Computed changes to a helical minibinder against the ribosomal protein uS15

The target was the small ribosomal subunit protein uS15 from a eukaryote, a component of the small subunit of the ribosome. The sequence used, which may be one domain of the protein, was as follows.

Target sequence: MGRMHSRGKGISASALPYKRSSPSWLKTTSQDVDESICKFAKKGLTPSQIGVILRDSHGIPQVKSVTGSKILRILKAHGLAPEIPEDLYHLIKKAVAIRKHLERNRKDKDSKFRLILVESRIHRLARYYKKTKKLPPVWKYESTTASTLVA

The binder was a minibinder of 92 residues, and its starting sequence is given here.

Starting binder sequence: DELFEEYKEMVKEALEALFDYAADFYGEGMKELKEAFMENLEGLDDVEEFAAFIELFKKVLEIVEGNEELYKMFEEMIEFMEEMLEELEAAQ

A model of the two together, with the target as the first chain:
């Protein structure tokens, strides 16, 4: 990858010992972005939601390089990272909602089918995250206690 | 091996639920179709046979074509099995 910012001369000659690694406005913008990311995370927003908000609401020129993965890294640096990966969290939340619906509607075979598919996806995704060390290897989805994992 | 058998059990459970729902629409013919597919599934020994099973199952879409809701459920089942096939092929 080349330089992220190339000046009009086509060659960045800055060998400055500090410091002139980036313009002052860029550095301030980066700090503002980090601060906003932490603020949204404290409000309970997911990394994906934060990314969308930053792209739509803040008009920051470098936002297109800020993805959910980069936002997650920033949150980890500040101790605000979620314990369960976002996509796994959403699947678990969906399964809990379907199970709650089925407690009142035992004959809803459509929802029963969907629950089976969602729980299968939970198990398979959790297996993937255990292999990539994003979940503890002892982590296990249990339908009876899953509601405690989600809000 | 263990992954294949685990996925086969997941498919079994999902197919049971799907066919139980479909039975409300098609009666005895659907029950016979369920039995045929469940027996075929139990007999699968490897990933290549699972791939062939999925292709055979896709023909059921023609049978349920007249029921939009059921058609979508069978499409979801096919997608579910294709996800598993891709994972099983990557694991070989």
């Amino acid at each position: 990858m080349g330089r992220m910012h190339s000046r009009g001369k086509g060659i960045s000659a800055s060998a400055l010992p500090y410091k002139r690694s980036s313009p002052s406005w860029l550095k301030t913008t980066s700090q503002d972005v980090d601060e906003s990311i932490c603020k949204f995370a404290k409000k309970g927003l997911t990394p994906s939601q934060i990314g969308v908000i930053l792209r739509d609401s803040h008009g920051i020129p470098q936002v297109k390089s800020v993805t959910g993965s980069k936002i997650l890294r920033i949150l980890k640096a500040h101790g605000l990272a979620p314990e369960i990966p976002e996509d796994l969290y959403h699947l678990i939340k969906k399964a809990v909602a379907i199970r709650k619906h089925l407690e009142r509607n035992r004959k809803d075979k459509d929802s029963k089918f969907r629950l089976i598919l969602v729980e299968s996806r939970i198990h398979r995704l959790a297996r993937y995250y255990k292999k990539t060390k994003k979940l503890p290897p002892v982590w296990k989805y249990e339908s009876t206690t899953a509601s405690t994992l989600v809000a | 091996d263990e992954l294949f058998e685990e996925y086969k059990e997941m498919v079994k459970e999902a197919l049971e639920a799907l066919f139980d729902y479909a039975a409300d629409f098609y009666g005895e013919g659907m029950k016979e179709l369920k039995e045929a597919f469940m027996e075929n599934l139990e007999g699968l020994d490897d990933v290549e046979e699972f791939a062939a099973f999925i292709e055979l199952f896709k023909k059921v879409l023609e049978i349920v074509e007249g029921n939009e809701e059921l058609y979508k459920m069978f499409e979801e089942m096919i997608e579910f099995m294709e996800e598993m096939l891709e994972e099983l092929e990557a694991a070989q």

The site was a helical stretch of the target running from Lys109 to Arg127. It combined a nonpolar patch (Phe113, Ile116, Leu117) with many basic residues, among them Lys109, Arg114, Arg121, Arg124 and Arg127, and one acidic residue, Asp110. The binder met it with helix 1 and helix 4. Both the structures and the binding effects described below were calculated; none was measured.

The first design placed glutamine in place of Glu87, a helix 4 residue of the binder that formed a salt bridge with target Arg124. Given this change, the model would expect binding that is diminished, and the parent sequence was kept. The variant could not be placed reliably on the target, so no new contacts were read. Glutamine is close in size to glutamate but uncharged, so the lost charge is the likely reason.

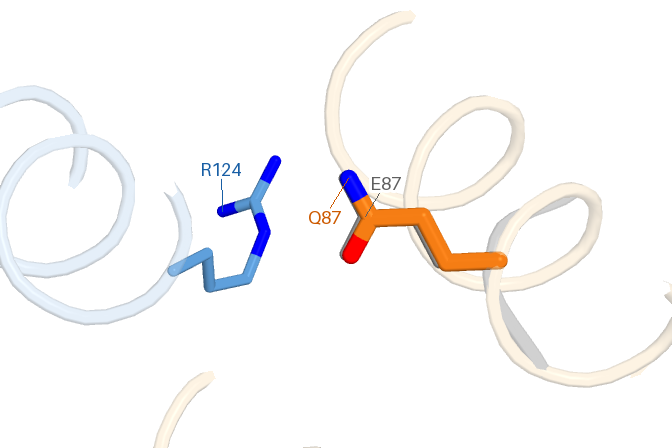
Glutamine (orange) in place of the binder's Glu87 (gray), laid onto the earlier design's pose, with target Arg124 in blue. These views use one predicted model apiece and draw its polar contacts as dashes; only those that persist from model to model count as bonds in the text.

The next design put isoleucine in place of Leu3, which lay against target Arg127 from helix 1. Following this change, predicted binding to the target was reduced, and leucine was retained. No dependable pose was obtained. The two side chains are equally nonpolar and differ mainly in branching, so the contacts do not explain the result.

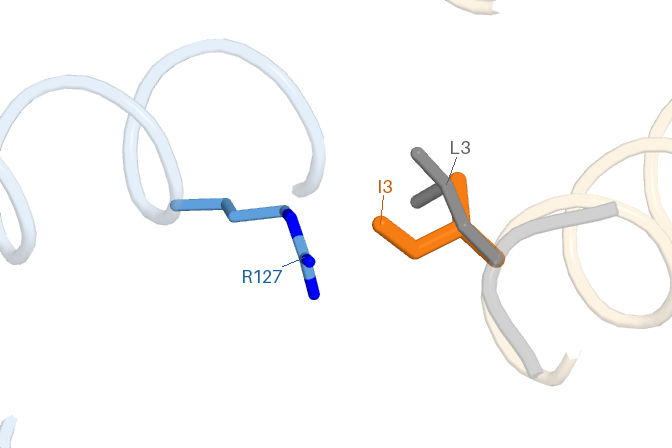
Isoleucine in place of the binder's Leu3, laid onto the earlier design's pose, with target Arg127.

Proline was then introduced in place of Met73, a helix 4 residue in contact with target Asp110 and Phe113. The variant's affinity probably sinks below that of the parent sequence, which remained in use. The modelled pose was again uncertain. Proline disfavors the interior of a helix, and a disturbed helix 4 may account for the loss.

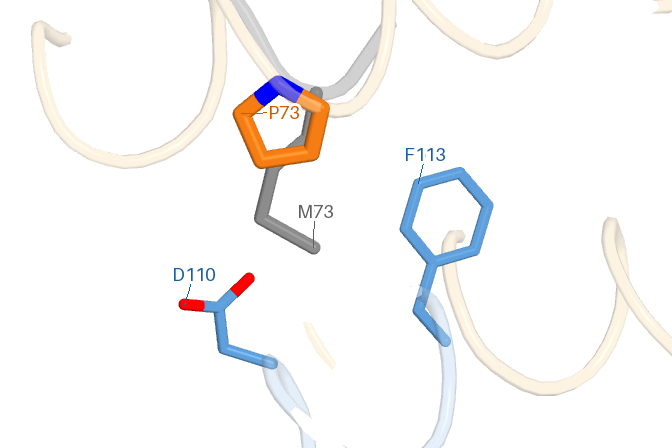
Proline in place of the binder's Met73, laid onto the earlier design's pose, with target Asp110 and Phe113.

Another design carried leucine in place of Phe53, in helix 3, which had no steady contact with the target. The predicted outcome was a complex stabilized relative to the parent sequence, and the change was carried forward. Leucine 53 did not touch the target either, so any benefit was presumably indirect, and the contacts do not show its source.

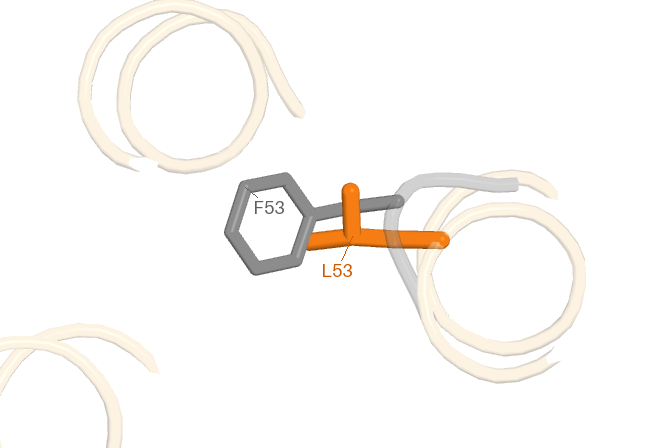
Leucine in place of the binder's Phe53, with no target residue close enough to be drawn.

Three changes were then combined: valine in place of Ala14, isoleucine in place of Glu76 and tryptophan in place of Glu79. Ala14 made only marginal contact with target Phe113, Ile116 and Leu117, Glu76 formed a salt bridge with Arg114, and Glu79 had no steady contact. For this variant, the predicted strength of binding shrank greatly, and the set was dropped. The pose was not trustworthy. Loss of the charge at position 76 may have contributed, but the three effects cannot be separated.

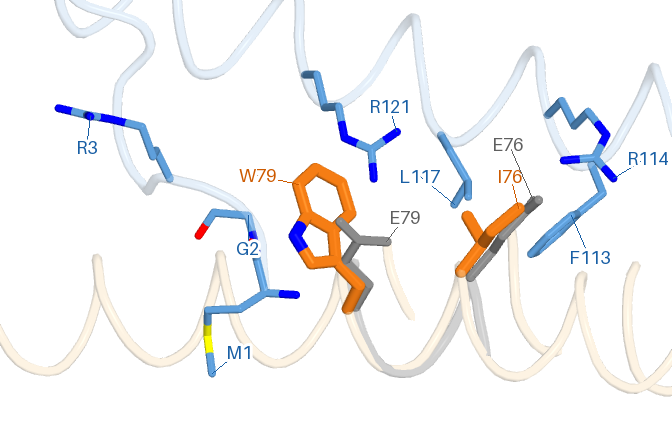
Isoleucine in place of the binder's Glu76 and tryptophan in place of Glu79, laid onto the earlier design's pose, with target residues including Phe113, Arg114 and Arg121.

In the next design, aspartate stood in place of Ala17, a helix 1 residue lying against target Phe113. Against the parent sequence, this change was predicted to leave a much poorer binder, and alanine was restored. No contacts could be assigned with confidence. A charged group facing an aromatic, nonpolar side chain is the probable cause.

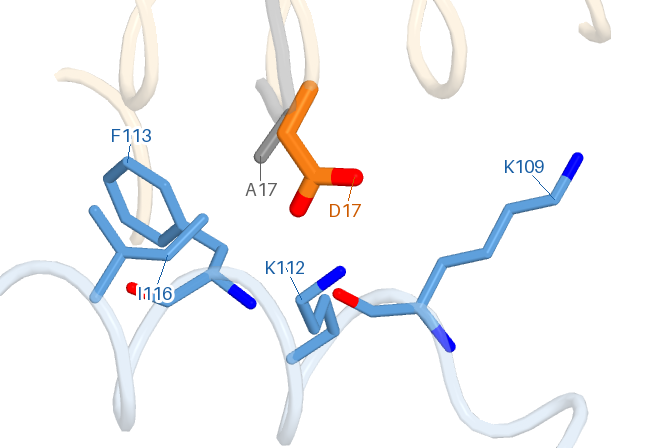
Aspartate in place of the binder's Ala17, laid onto the earlier design's pose, with target Lys109, Lys112, Phe113 and Ile116.

A further design joined phenylalanine in place of Leu18, isoleucine in place of Glu83 and aspartate in place of Glu87. Leu18 touched target Phe113, Glu83 formed salt bridges with Arg121 and Arg124, and Glu87 formed one with Arg124. Given these changes, the model would expect binding that is strongly diminished, and none was kept. The model gave no reliable placement. Removing the charge at position 83, beside two arginines, is a plausible contributor, though not an isolated one.

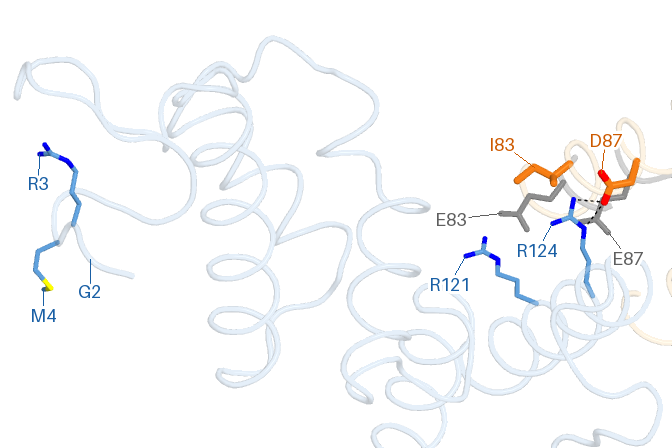
Isoleucine in place of the binder's Glu83 and aspartate in place of Glu87, with target residues including Arg121 and Arg124.

Position 87 was then changed alone, with isoleucine in place of the glutamate that paired with target Arg124. Following this change, predicted binding was greatly reduced, and Glu87 stayed. The pose was too uncertain to interpret. A nonpolar side chain cannot form a salt bridge with arginine, which probably explains the loss.

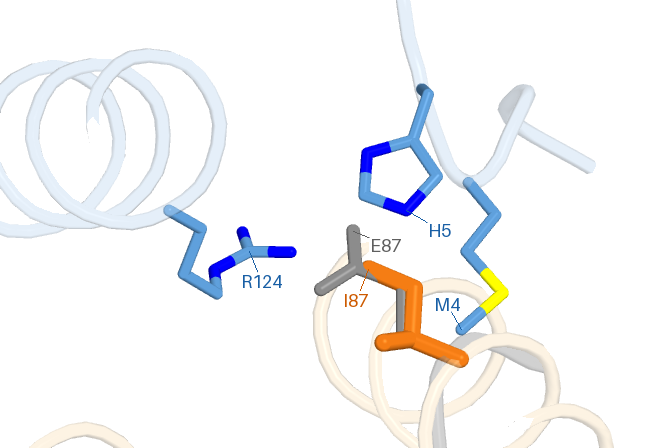
Isoleucine in place of the binder's Glu87, laid onto the earlier design's pose, with target Met4, His5 and Arg124.

The following design set tryptophan in place of Ala14, the helix 1 residue at the edge of contact with target Phe113, Ile116 and Leu117. The variant's affinity probably sinks far below that of the parent sequence, and alanine was kept. No firm pose emerged. The side chain is far larger than alanine's, so crowding is the likely reason.

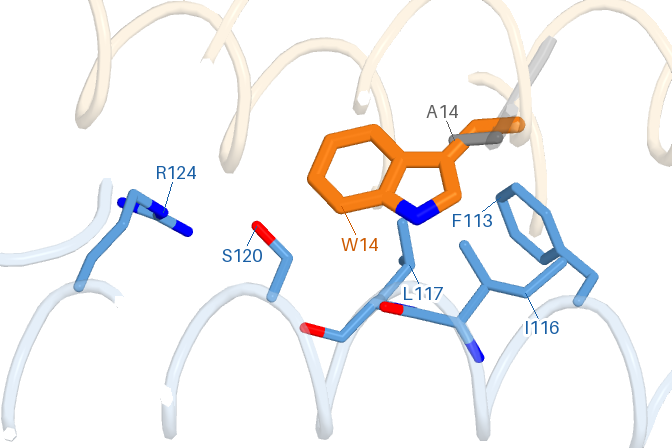
Tryptophan in place of the binder's Ala14, laid onto the earlier design's pose, with target Phe113, Ile116, Leu117, Ser120 and Arg124.

Three changes were next made together: isoleucine in place of Leu3, valine in place of Ala17 and lysine in place of Glu65. Leu3 lay against target Arg127 and Ala17 against Phe113, whereas Glu65, in a loop, had no steady contact. The predicted outcome was a strongly stabilized complex, and all three were carried forward. Valine 17 now reached target Lys112 and Ile116 as well as Phe113, while isoleucine 3 only grazed Arg127 and lysine 65 touched nothing steadily. The larger nonpolar surface at position 17 may have helped, but no variant isolated it.

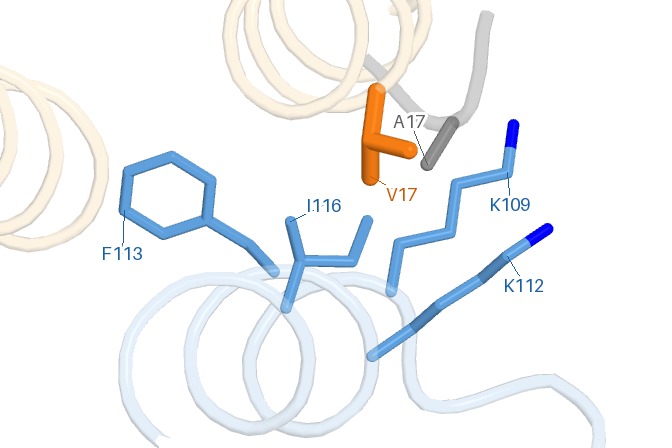
Valine in place of the binder's Ala17, with target Lys109, Lys112, Phe113 and Ile116.

Aspartate was then placed in place of Glu86, a helix 4 residue without steady target contact. For this variant, the predicted strength of binding persisted at about the same level, and the parent sequence was left as it was. Aspartate 86 made no steady contact either, which is consistent with the small effect of a change that also preserved the charge.

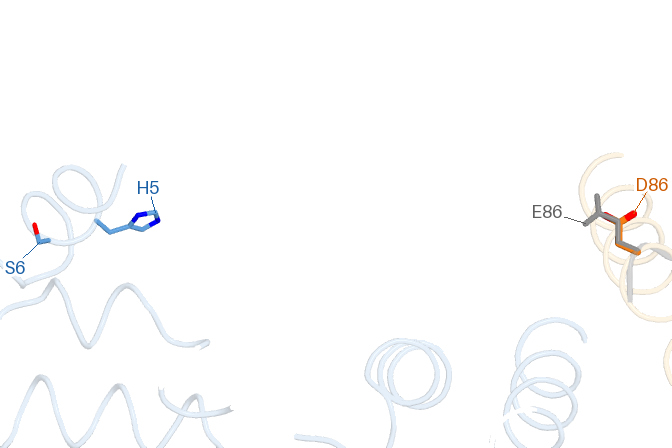
Aspartate in place of the binder's Glu86, with target His5 and Ser6.

Another combined design held tyrosine in place of Ala14, asparagine in place of Glu79 and alanine in place of Met84. Ala14 barely met the target's nonpolar patch, Glu79 had no steady contact, and Met84 lay against Arg124. Against the parent sequence, these changes were predicted to leave a much poorer binder, and they were discarded. The placement was unreliable. Bulk at position 14 may again have been unfavorable, although the loss of Met84 could also have mattered.

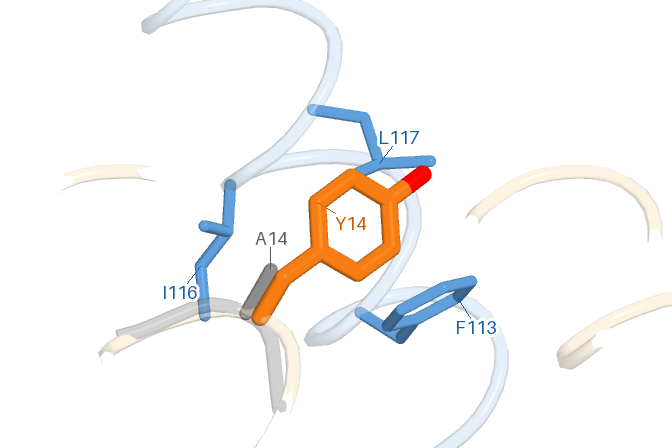
Tyrosine in place of the binder's Ala14, laid onto the earlier design's pose, with target Phe113, Ile116 and Leu117.

The design after it combined tryptophan in place of Met10, threonine in place of Met73 and aspartate in place of Glu82. Met10 touched target Ser120 and Arg124, Met73 touched Asp110 and Phe113, and Glu82 had no steady contact. Given these changes, the model would expect binding that is much diminished, and the parent sequence was retained. No pose could be trusted. Threonine is smaller and more polar than methionine, which may have weakened the contact with Phe113, but the changes were not separated.

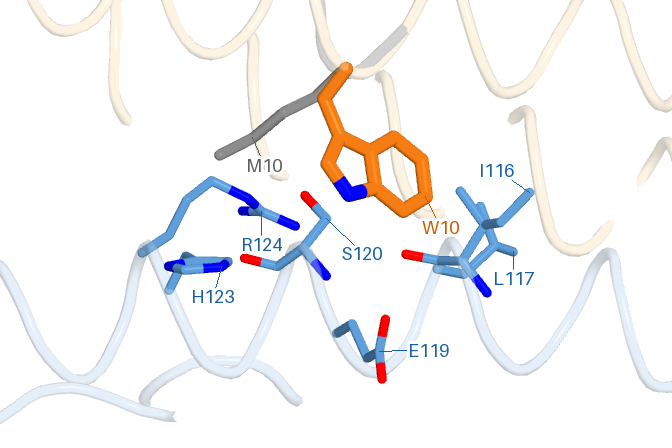
Tryptophan in place of the binder's Met10, laid onto the earlier design's pose, with target residues including Ile116, Ser120 and Arg124.

Leucine was next tried in place of Glu82, alone. The glutamate had no steady target contact. Following this change, predicted binding was essentially unaltered, and glutamate was kept. Leucine 82 remained without steady contact, so even the loss of a charge seemed to matter little here.

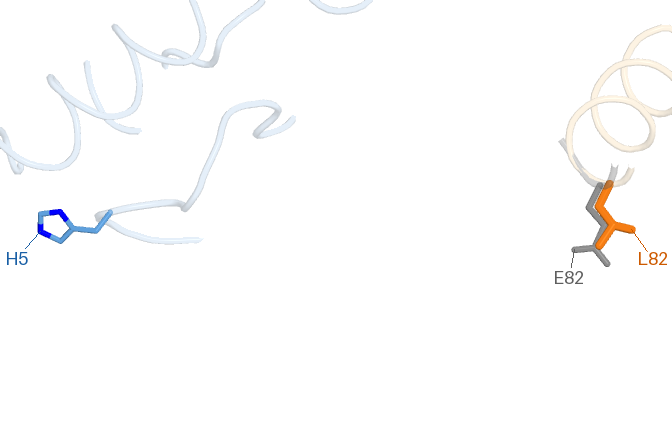
Leucine in place of the binder's Glu82, with target His5.

A triple change followed: aspartate in place of Tyr7, arginine in place of Lys12 and arginine in place of Glu69. Tyr7 lay against target Arg124, Lys12 had no steady contact, and Glu69 sat near Asp110, which carries the same charge. The variant's affinity probably sinks below that of the parent sequence, which stayed in place. Yet new salt bridges appeared, from aspartate 7 to target Arg127 and from arginine 69 to Asp108 and Asp110, and Met10 gained contact with His123. Glu87 lost its packing against Arg124. Losing the aromatic surface of Tyr7 may have outweighed the gains, but this remains unproven.

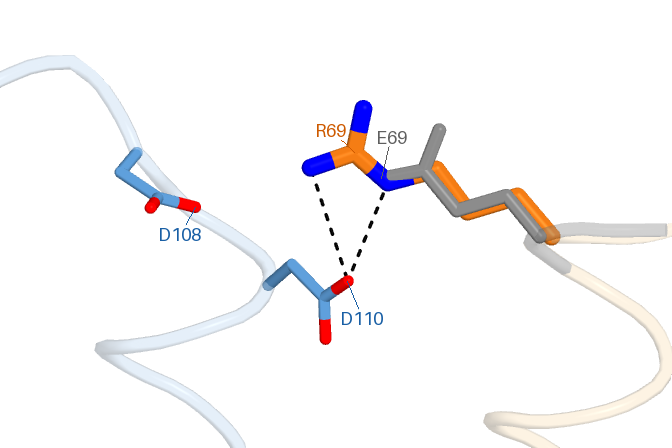
Arginine in place of the binder's Glu69, with target Asp108 and Asp110.

Aspartate was then tested alone in place of Glu87, which both packed against target Arg124 and formed a salt bridge with it. The predicted outcome was a destabilized complex, and glutamate was kept. The salt bridge survived, but the packing did not, even as isoleucine 3 settled against Arg127. Aspartate is one carbon shorter, so reduced reach is the likely reason.

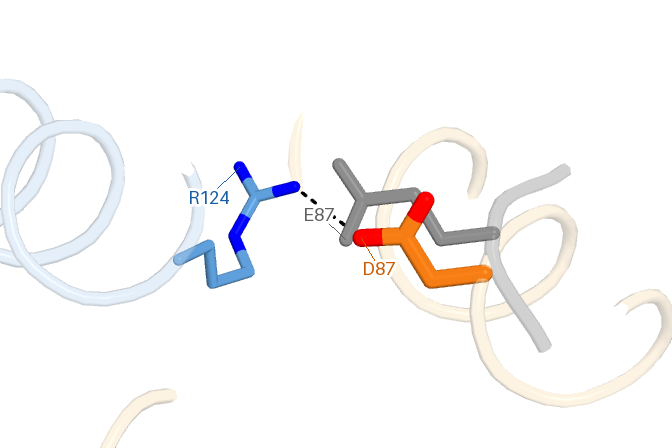
Aspartate in place of the binder's Glu87, with target Arg124.

On helix 1, arginine was placed in place of Tyr21, which lay against target Lys109. For this variant, the predicted strength of binding grew, and the change was carried forward. Arginine 21 kept the contact with Lys109 and added a salt bridge with Asp110, while Asp20 and Glu76 newly packed against Lys109 and Arg114. The pairing of opposite charges with Asp110 probably contributed.

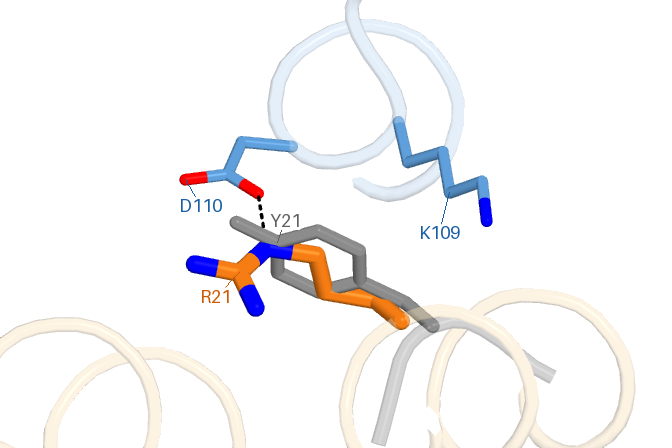
Arginine in place of the binder's Tyr21, with target Lys109 and Asp110.

Lysine was then set in place of Glu13, a helix 1 residue lying against target Ile116. Against the parent sequence, this change was predicted to leave a practically unchanged binder, and glutamate was kept. Lysine 13 rested on Ile116 just as glutamate had. Since that neighbor is uncharged, the sign of the charge may matter little.

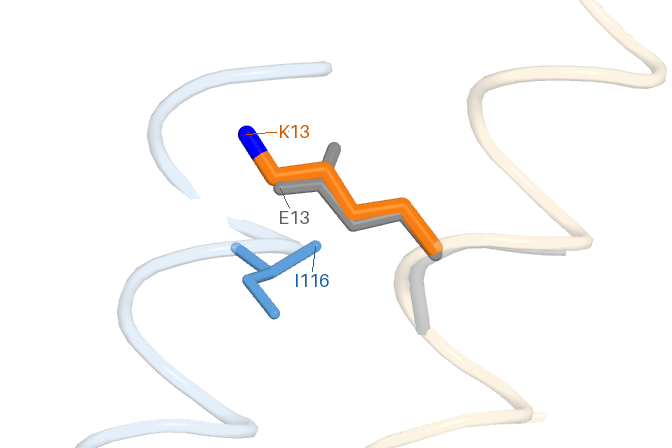
Lysine in place of the binder's Glu13, with target Ile116.

The best sequence overall was therefore the one carrying arginine 21, together with isoleucine 3, valine 17, leucine 53 and lysine 65. It was predicted to bind far better than the starting sequence.

Best binder sequence: DEIFEEYKEMVKEALEVLFDRAADFYGEGMKELKEAFMENLEGLDDVEEFAALIELFKKVLEIVKGNEELYKMFEEMIEFMEEMLEELEAAQ

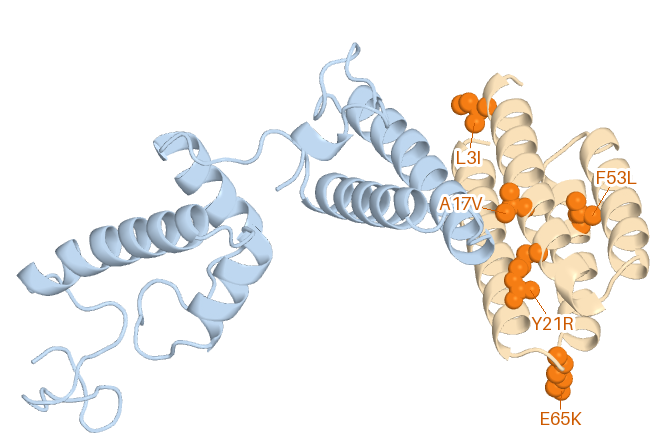
The whole final complex, with the target in pale blue, the binder in pale orange and the side chains that differ from the start as orange spheres.

Taken together, the predictions favor a binder that matches the two characters of this site. Against the target's arginines, they favor acidic side chains on helix 4. Position 87 was the clearest case, since glutamine, isoleucine and aspartate each lowered predicted binding when tried alone, which points to a need for both the charge and the length of glutamate. Glu76 and Glu83 appear to play similar roles, but were replaced only in combinations. Against Phe113 and its neighbors, the predictions favor nonpolar side chains from Val17, Leu18, Met73, Met77 and Phe80. Aspartate at position 17 and proline at position 73 are best avoided, whereas the benefit of valine 17 was never isolated. Position 14 seems to need a small residue: tryptophan alone was strongly unfavorable, and valine and tyrosine appeared only in combinations that also failed to improve the prediction. Near Asp110, a basic residue at position 21 was favored, although arginine at position 69 came within a poorer combination. Position 13 tolerated either charge, and positions 82 and 86, away from steady contact, offered little to gain from the single changes tried.